# Substitutions in a minibinder against complement C1q-like protein 4

The target is complement C1q-like protein 4 from Sparus aurata, possibly a single domain of it: MIMFYFMVDKVMFTAVAAQGGNFGPFPTNRTLKFDTIITNVGGGYDNTSGEFTAPLTGVYYFTFSYEAKEDNKSGLSLMKNSSVIVKGADNNKKGEYLTDNGGNSAILQLQSGDKVSVQLPANHCVWTADNTTSFSGFLIAK

The starting binder has 65 residues: SPFLAGLSEAERWALLIPELEALADEANRTGEMTLADVRAEAERLMREYGFTEDSNYSFEVKEVN

Modelled complex:
Amino acid sequence: MIMFYFMVDKVMFTAVAAQGGNFGPFPTNRTLKFDTIITNVGGGYDNTSGEFTAPLTGVYYFTFSYEAKEDNKSGLSLMKNSSVIVKGADNNKKGEYLTDNGGNSAILQLQSGDKVSVQLPANHCVWTADNTTSFSGFLIAK
Amino acid sequence: SPFLAGLSEAERWALLIPELEALADEANRTGEMTLADVRAEAERLMREYGFTEDSNYSFEVKEVN
Repeated sequence: MIMFYFMVDKVMFTAVAAQGGNFGPFPTNRTLKFDTIITNVGGGYDNTSGEFTAPLTGVYYFTFSYEAKEDNKSGLSLMKNSSVIVKGADNNKKGEYLTDNGGNSAILQLQSGDKVSVQLPANHCVWTADNTTSFSGFLIAK
Repeated sequence: SPFLAGLSEAERWALLIPELEALADEANRTGEMTLADVRAEAERLMREYGFTEDSNYSFEVKEVN
């Protein structure tokens, strides 16, 4: 029986959203494009679509972090294809006792070709300056 | 190839994997390809998808008994 074994050295990325100012609010959900690449070994992150594509079936780690601004709903959703996986949400009404950052992380079993992205929910805002809003991931194991 | 224009390295690899798996499935179904035949076709497909021996992505192909 003939079998293929697929190999990769490293798959890892970090990108920041650097459009400047607030992203949002919008009346619909929007993919946040982390337009400034810090690291993109293996070419998994596409900063024009805002999507990470799993090159191999395997277990991956993802994390996102964002700055929350006063008097705006802030939050992001980690998406696997069309499904919400985890959220960071911050309903800052006062700002006296709130953190500057929100975020979340997940470990995901992905199939080759699966897409992972970060979505801004409708009527939410995040800050896209000073490298305070970021998205990272890497292949843990095949 | 023009069909791969604008695709990231990971997207090209993710498209190639099912083609390589289908190649193995066909070889196993028919019994008409040697391991060397399968490897040669896989290397041709690698080049078609824009991968070289220096690429971050690679394969091994083996007979498993």

The site centres on the target's largely hydrophobic first strand, M1 to V8. The binder pairs its own strand with this segment and lays two helices over target I2, F4 and F6. Nearby, it meets target G42, G43, P55 and L56. All structures and binding outcomes here are computed predictions, not measurements. Each candidate is made from, and compared with, the best design so far, called the incumbent.

1. The first candidate is E21V+F59W+K62T. Binder E21 touches target F6, F59 touches target F4 and F6, and K62 lies against target Y5. This binder is predicted to bind more weakly than the starting design. The new residues keep those contacts, but binder A10 loses target T53 and binder E60 loses target M7, suggesting a shift in fit.

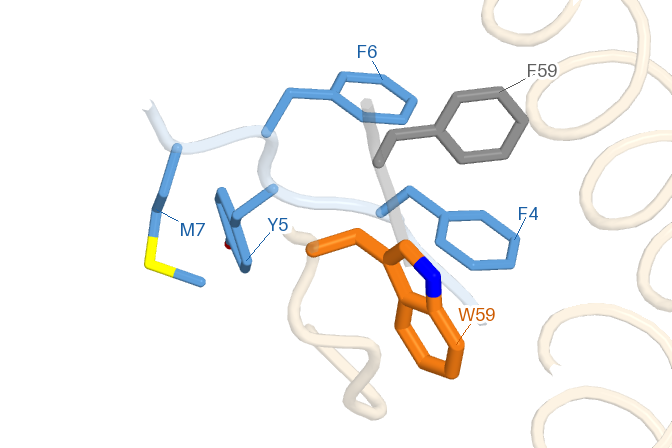
F59W is shown beside target F4, Y5, F6 and M7, with the old side chain gray, the new one orange and target residues blue. Here and below, any dashes link polar atoms that lie close in one sampled model; the text goes by what most predictions agree on, which may be fewer bonds.

2. F59V+E60R alters neighbouring strand residues, the first resting on target F4 and F6, the second on target M7. The predicted call is worse. No reliable complex emerges; valine may fill the space poorly, although arginine could also be responsible.

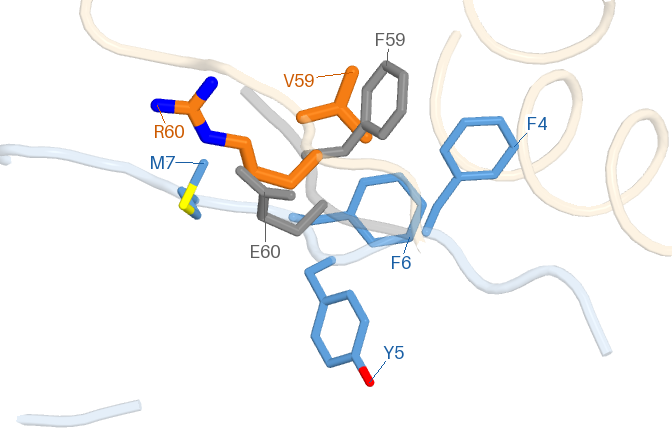
F59V+E60R is shown with target F4, Y5, F6 and M7.

3. W13F+E21N changes the first helix, where both old residues touch target F6 and the tryptophan also reaches target P55 and L56. With this pair, predicted affinity rises, and the candidate becomes the incumbent. Both new residues touch target F6, and binder N56 gains contacts with target D9. A smaller ring or the loss of a charge may suit this hydrophobic surface.

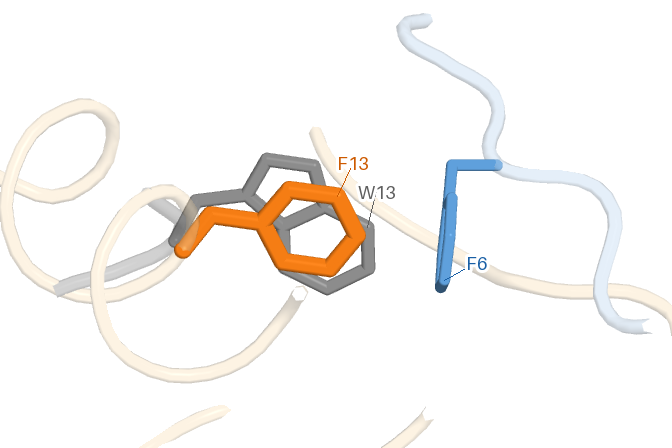
W13F is shown at target F6, with the old binder laid onto the new pose.

4. L35A+E60Q+K62H replaces side chains touching target I2, M7 and Y5, respectively. This binder is expected to bind about as strongly as the incumbent, which stays. Binder A35 only grazes target I2, while Q60 and H62 preserve the strand's contacts, which may explain the tolerance.

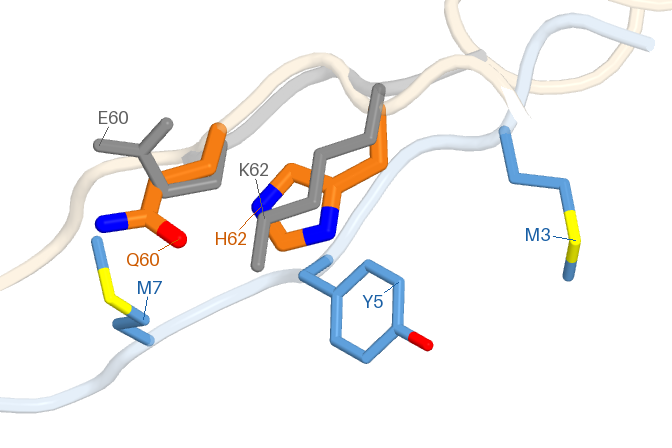
E60Q+K62H is shown with target M3, Y5 and M7.

5. F13R+E60N replaces a ring lying on target F6 and a glutamate lying on target M7. The predicted call is far worse. The binder cannot be placed with confidence. A charge beside target F6 is a plausible cause, but its effect is not isolated.

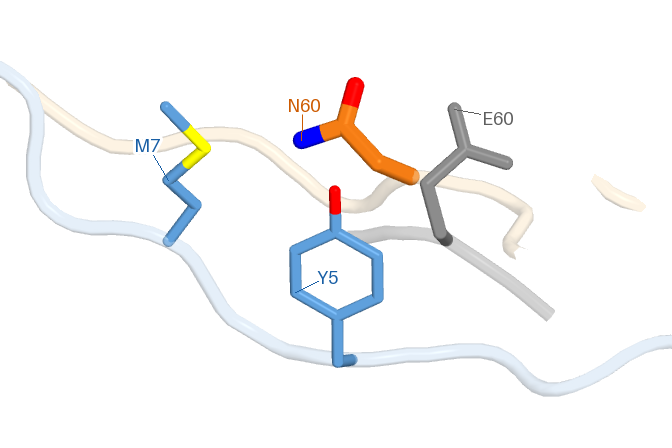
E60N is shown with target Y5 and M7.

6. Y57F+K62L changes a tyrosine touching target V8 and G42 and the lysine on target Y5. With these substitutions, predicted affinity falls sharply. Binder F57 keeps its neighbours and adds target P55, while L62 retains its backbone hydrogen bond to target M3 but leaves target Y5. Either the missing hydroxyl or the lost packing could matter.

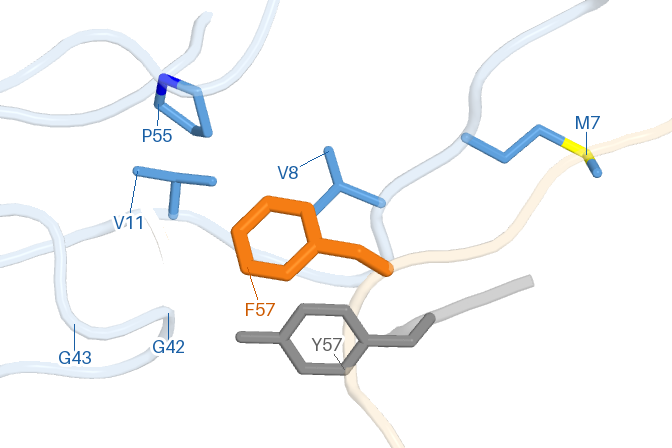
Y57F is shown among target V8, V11, G42 and P55.

7. In F13L+N28F+K62L, the old F13 touches target F6, N28 touches target M1 and hydrogen-bonds to the backbone of target I2, and K62 touches target Y5. This binder is predicted to bind far more weakly, and its position is uncertain. Phenylalanine cannot make asparagine's side-chain hydrogen bond, which is one possible cost.

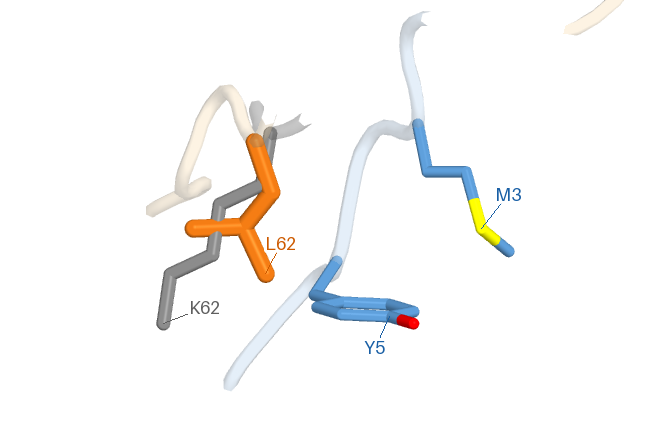
K62L is shown with target M3 and Y5.

8. L20S+K62L replaces a helix leucine spanning target F4 and F6, along with the lysine on target Y5. The computed call is far worse. There is no dependable structure to inspect, but a small, polar serine would probably cover the two rings poorly.

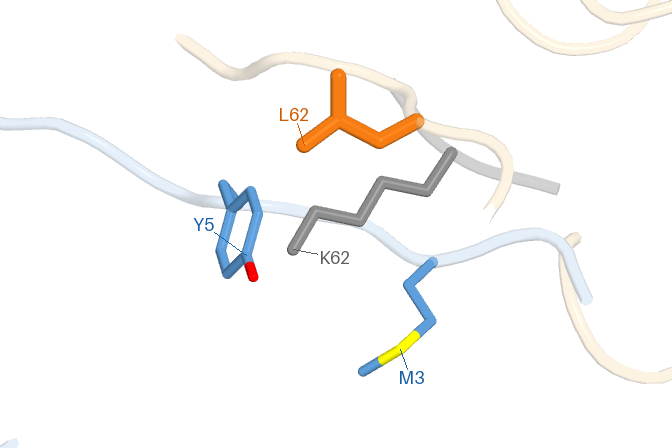
K62L is shown beside target M3 and Y5.

9. I17Y+N21A changes two residues, a helical turn apart, that both touch target F6. With this pair, modelled affinity drops steeply. No convincing pose is found; tyrosine may crowd the site, or alanine may leave a gap.

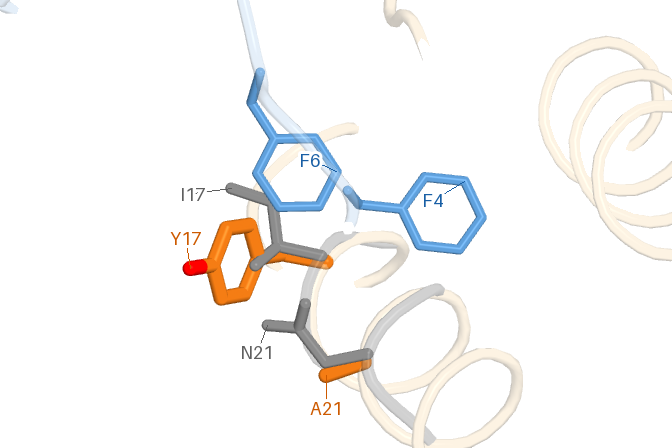
I17Y+N21A is shown with target F4 and F6, the variant laid onto the earlier design's pose.

10. Y57F+K62V returns to the tyrosine at target V8 and G42 and the lysine at target Y5. Predicted binding is far weaker than the incumbent's. Binder F57 adds target V11 and P55, but V62 misses target Y5, and binder N56 stops packing against target D9. The added hydrophobic contact apparently does not compensate.

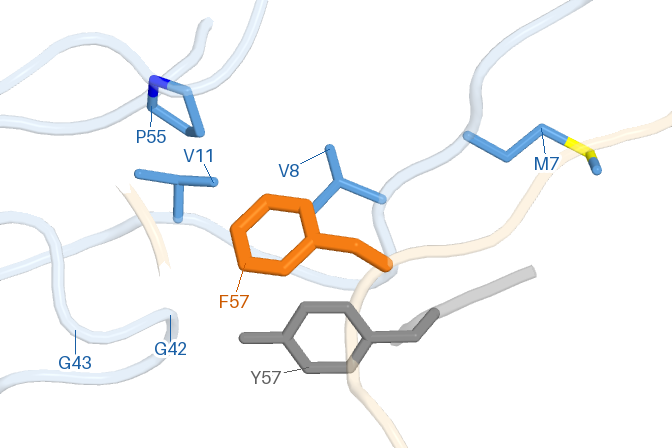
Y57F is shown with target V8, V11, G42 and P55.

11. Y57F+K62I replaces the same two residues, again at target V8, G42 and Y5. The predicted call is far worse, with the same contact changes as in candidate 10. Binder Y57 hydrogen-bonds to the backbone of target G42 in the starting model, hinting at a role for its hydroxyl, although that bond is not evident in the incumbent.

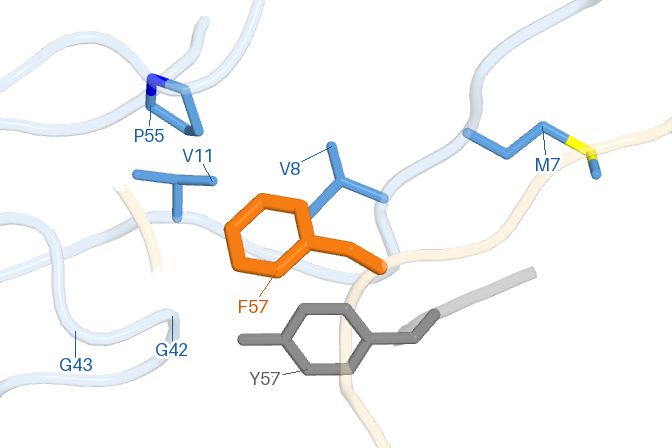
Y57F is shown near target V8, V11, G42 and P55.

12. F13R+K62V+V64I alters the ring on target F6, the lysine on target Y5 and a valine against target M1 and M3. With these changes, predicted affinity falls greatly, and the complex is poorly defined. The echo of candidate 5 casts suspicion on arginine at binder position 13 without isolating it.

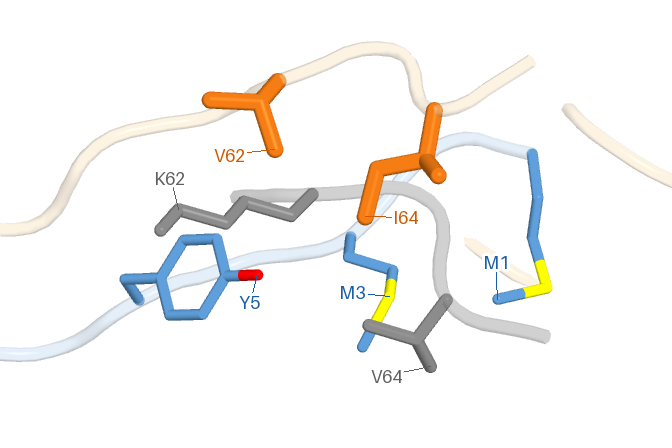
K62V+V64I is shown with target M1, M3 and Y5.

13. L35I+N56Y changes a leucine on target I2 and a loop asparagine that hydrogen-bonds to the backbone of target D9 and K10. This binder is expected to bind much more weakly. Binder I35 scarcely reaches target I2. Binder Y56 gains target V8, V41 and G42 but lacks the asparagine's side-chain bonds, which may be worth more.

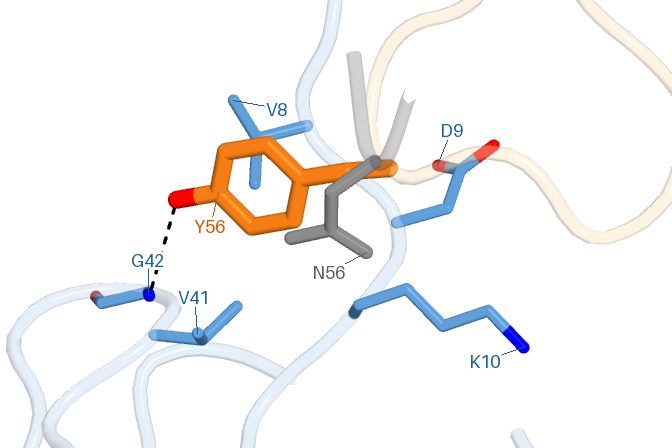
N56Y is shown with target V8, D9, K10, V41 and G42.

14. A24W+K62E replaces an alanine tucked against target I2 and F4 and the lysine on target Y5. The predicted call is far worse. No trustworthy pose results. Tryptophan may be too large for the space, though the charge reversal could contribute.

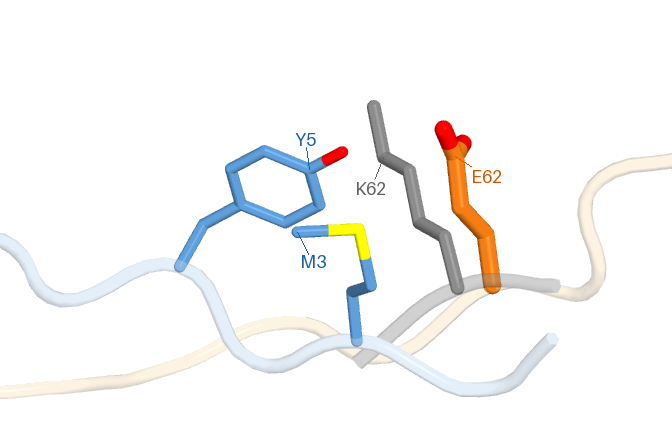
K62E is shown with target M3 and Y5, the variant laid onto the earlier design's pose.

15. K62L+E63P+V64L rewrites the end of the binder strand, where K62 touches target Y5, E63 grazes target M1 and I2, and V64 touches target M1 and M3. With all three, predicted affinity rises, giving a new incumbent. Backbone pairing survives and binder L64 keeps both methionines, but L62 loses target Y5, and binder L35 and N56 also lose contacts. The contacts do not explain the gain, but they show that packing on target Y5 is not indispensable.

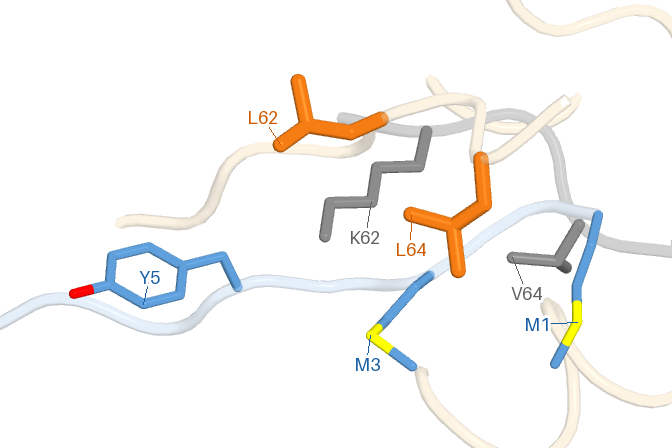
K62L+V64L is shown with target M1, M3 and Y5.

16. P18E+L62K+L64V replaces a helix proline with no steady target contact and reverts two leucines, paired with target M3 and M1 respectively. This binder is predicted to bind more strongly and becomes the incumbent. Binder K62 regains target Y5, while E18 stays off the interface. The restored packing or a more regular helix may help, despite binder E11 now lying near the like-charged target E51.

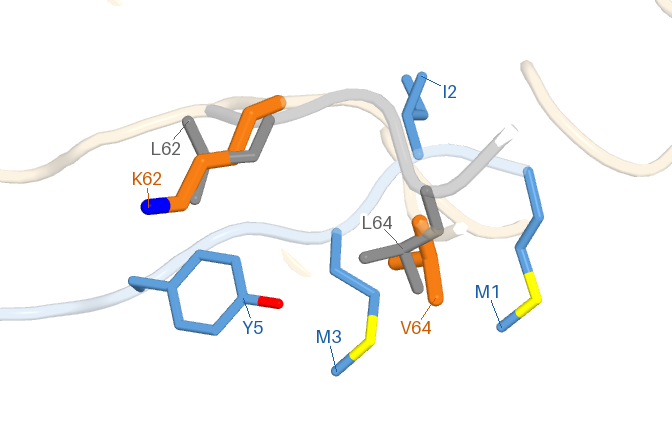
L62K+L64V is shown with target M1, I2, M3 and Y5.

17. L15A+P63E changes a helix leucine with no lasting target contact and a proline that brushes target M1 and I2. The predicted call is better, and the candidate is carried forward. Neither position gains contacts, but binder I17 now reaches target L56 and binder A24 reaches target I2. The benefit may be indirect, through better seating of the helix or a more regular strand.

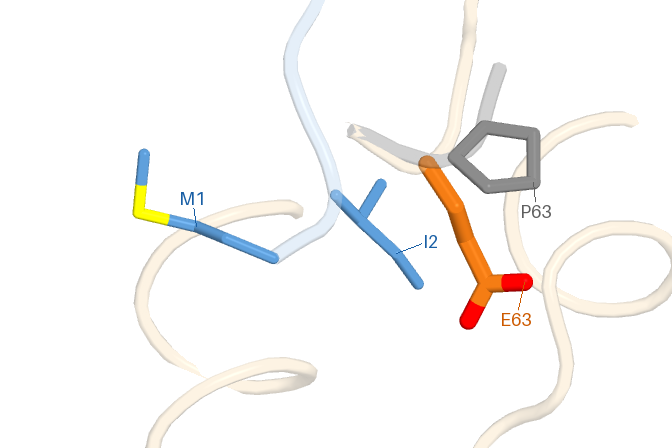
P63E is shown with target M1 and I2.

18. L20V+F59W changes two residues that each rest on target F4 and F6. With this pair, computed affinity falls steeply, and no reliable placement emerges. Shrinking one side chain while enlarging the other probably spoils their fit around the rings.

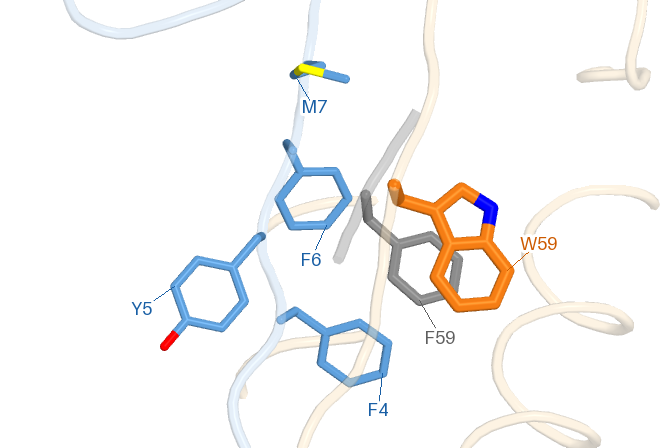
F59W is shown with target F4, Y5, F6 and M7.

19. A10R+L20A replaces an alanine that touches target T53 and P55 and bonds through its backbone to target G43, plus the leucine on target F4 and F6. This binder is predicted to bind far more weakly. Binder A20 still touches both rings, but R10 contacts only target G43, and binder E11 loses its salt bridge to target K115. Arginine may displace this end of the helix.

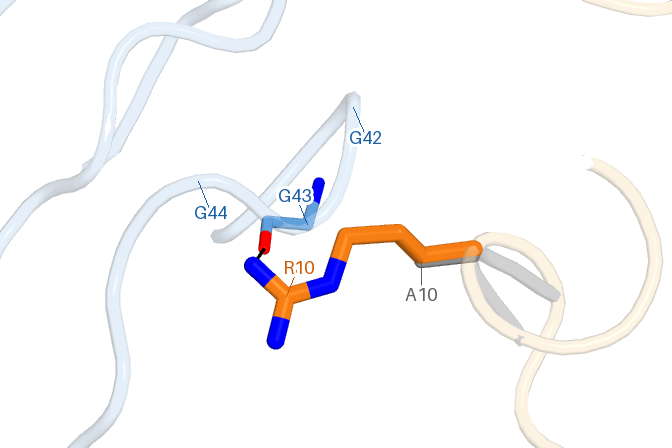
A10R is shown with target G42, G43 and G44, the old binder laid onto the new pose.

The best design is candidate 17: SPFLAGLSEAERFAALIEELNALADEANRTGEMTLADVRAEAERLMREYGFTEDSNYSFEVKEVN

It carries W13F+L15A+P18E+E21N relative to the start. Its interface is modelled with confidence, and its predicted binding is far better.

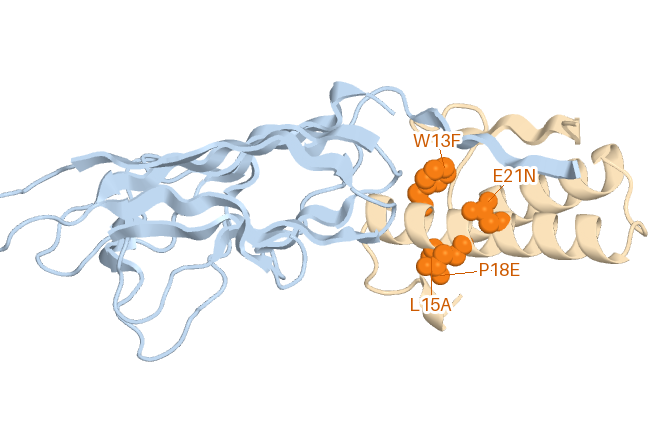
The final complex is shown with the target pale blue, the binder pale orange and side chains that differ from the start as orange spheres.

Against this target, the predictions favor a binder strand whose positions 58, 60, 62 and 64 pair with the backbone of target M7, Y5, M3 and M1. They also favor closely fitted hydrophobic cover for target I2, F4 and F6, including binder F13, I17, L20, F59 and a small A24, with neutral N21 alongside. At the edges, the favored binder keeps a small A10, an acidic E11 facing target K115, and N28, N56 and Y57, whose side chains can hydrogen-bond to the target backbone. Lysine suits binder position 62, although histidine and leucine are tolerated in some combinations.

Because every candidate combines substitutions, the cautions are inferences. The predictions disfavor designs with arginine at binder position 10 or 13, large aromatics at 17, 24, 28 or 56, a smaller residue at 20, a resized side chain at 59, or Y57F together with a hydrophobic residue at 62.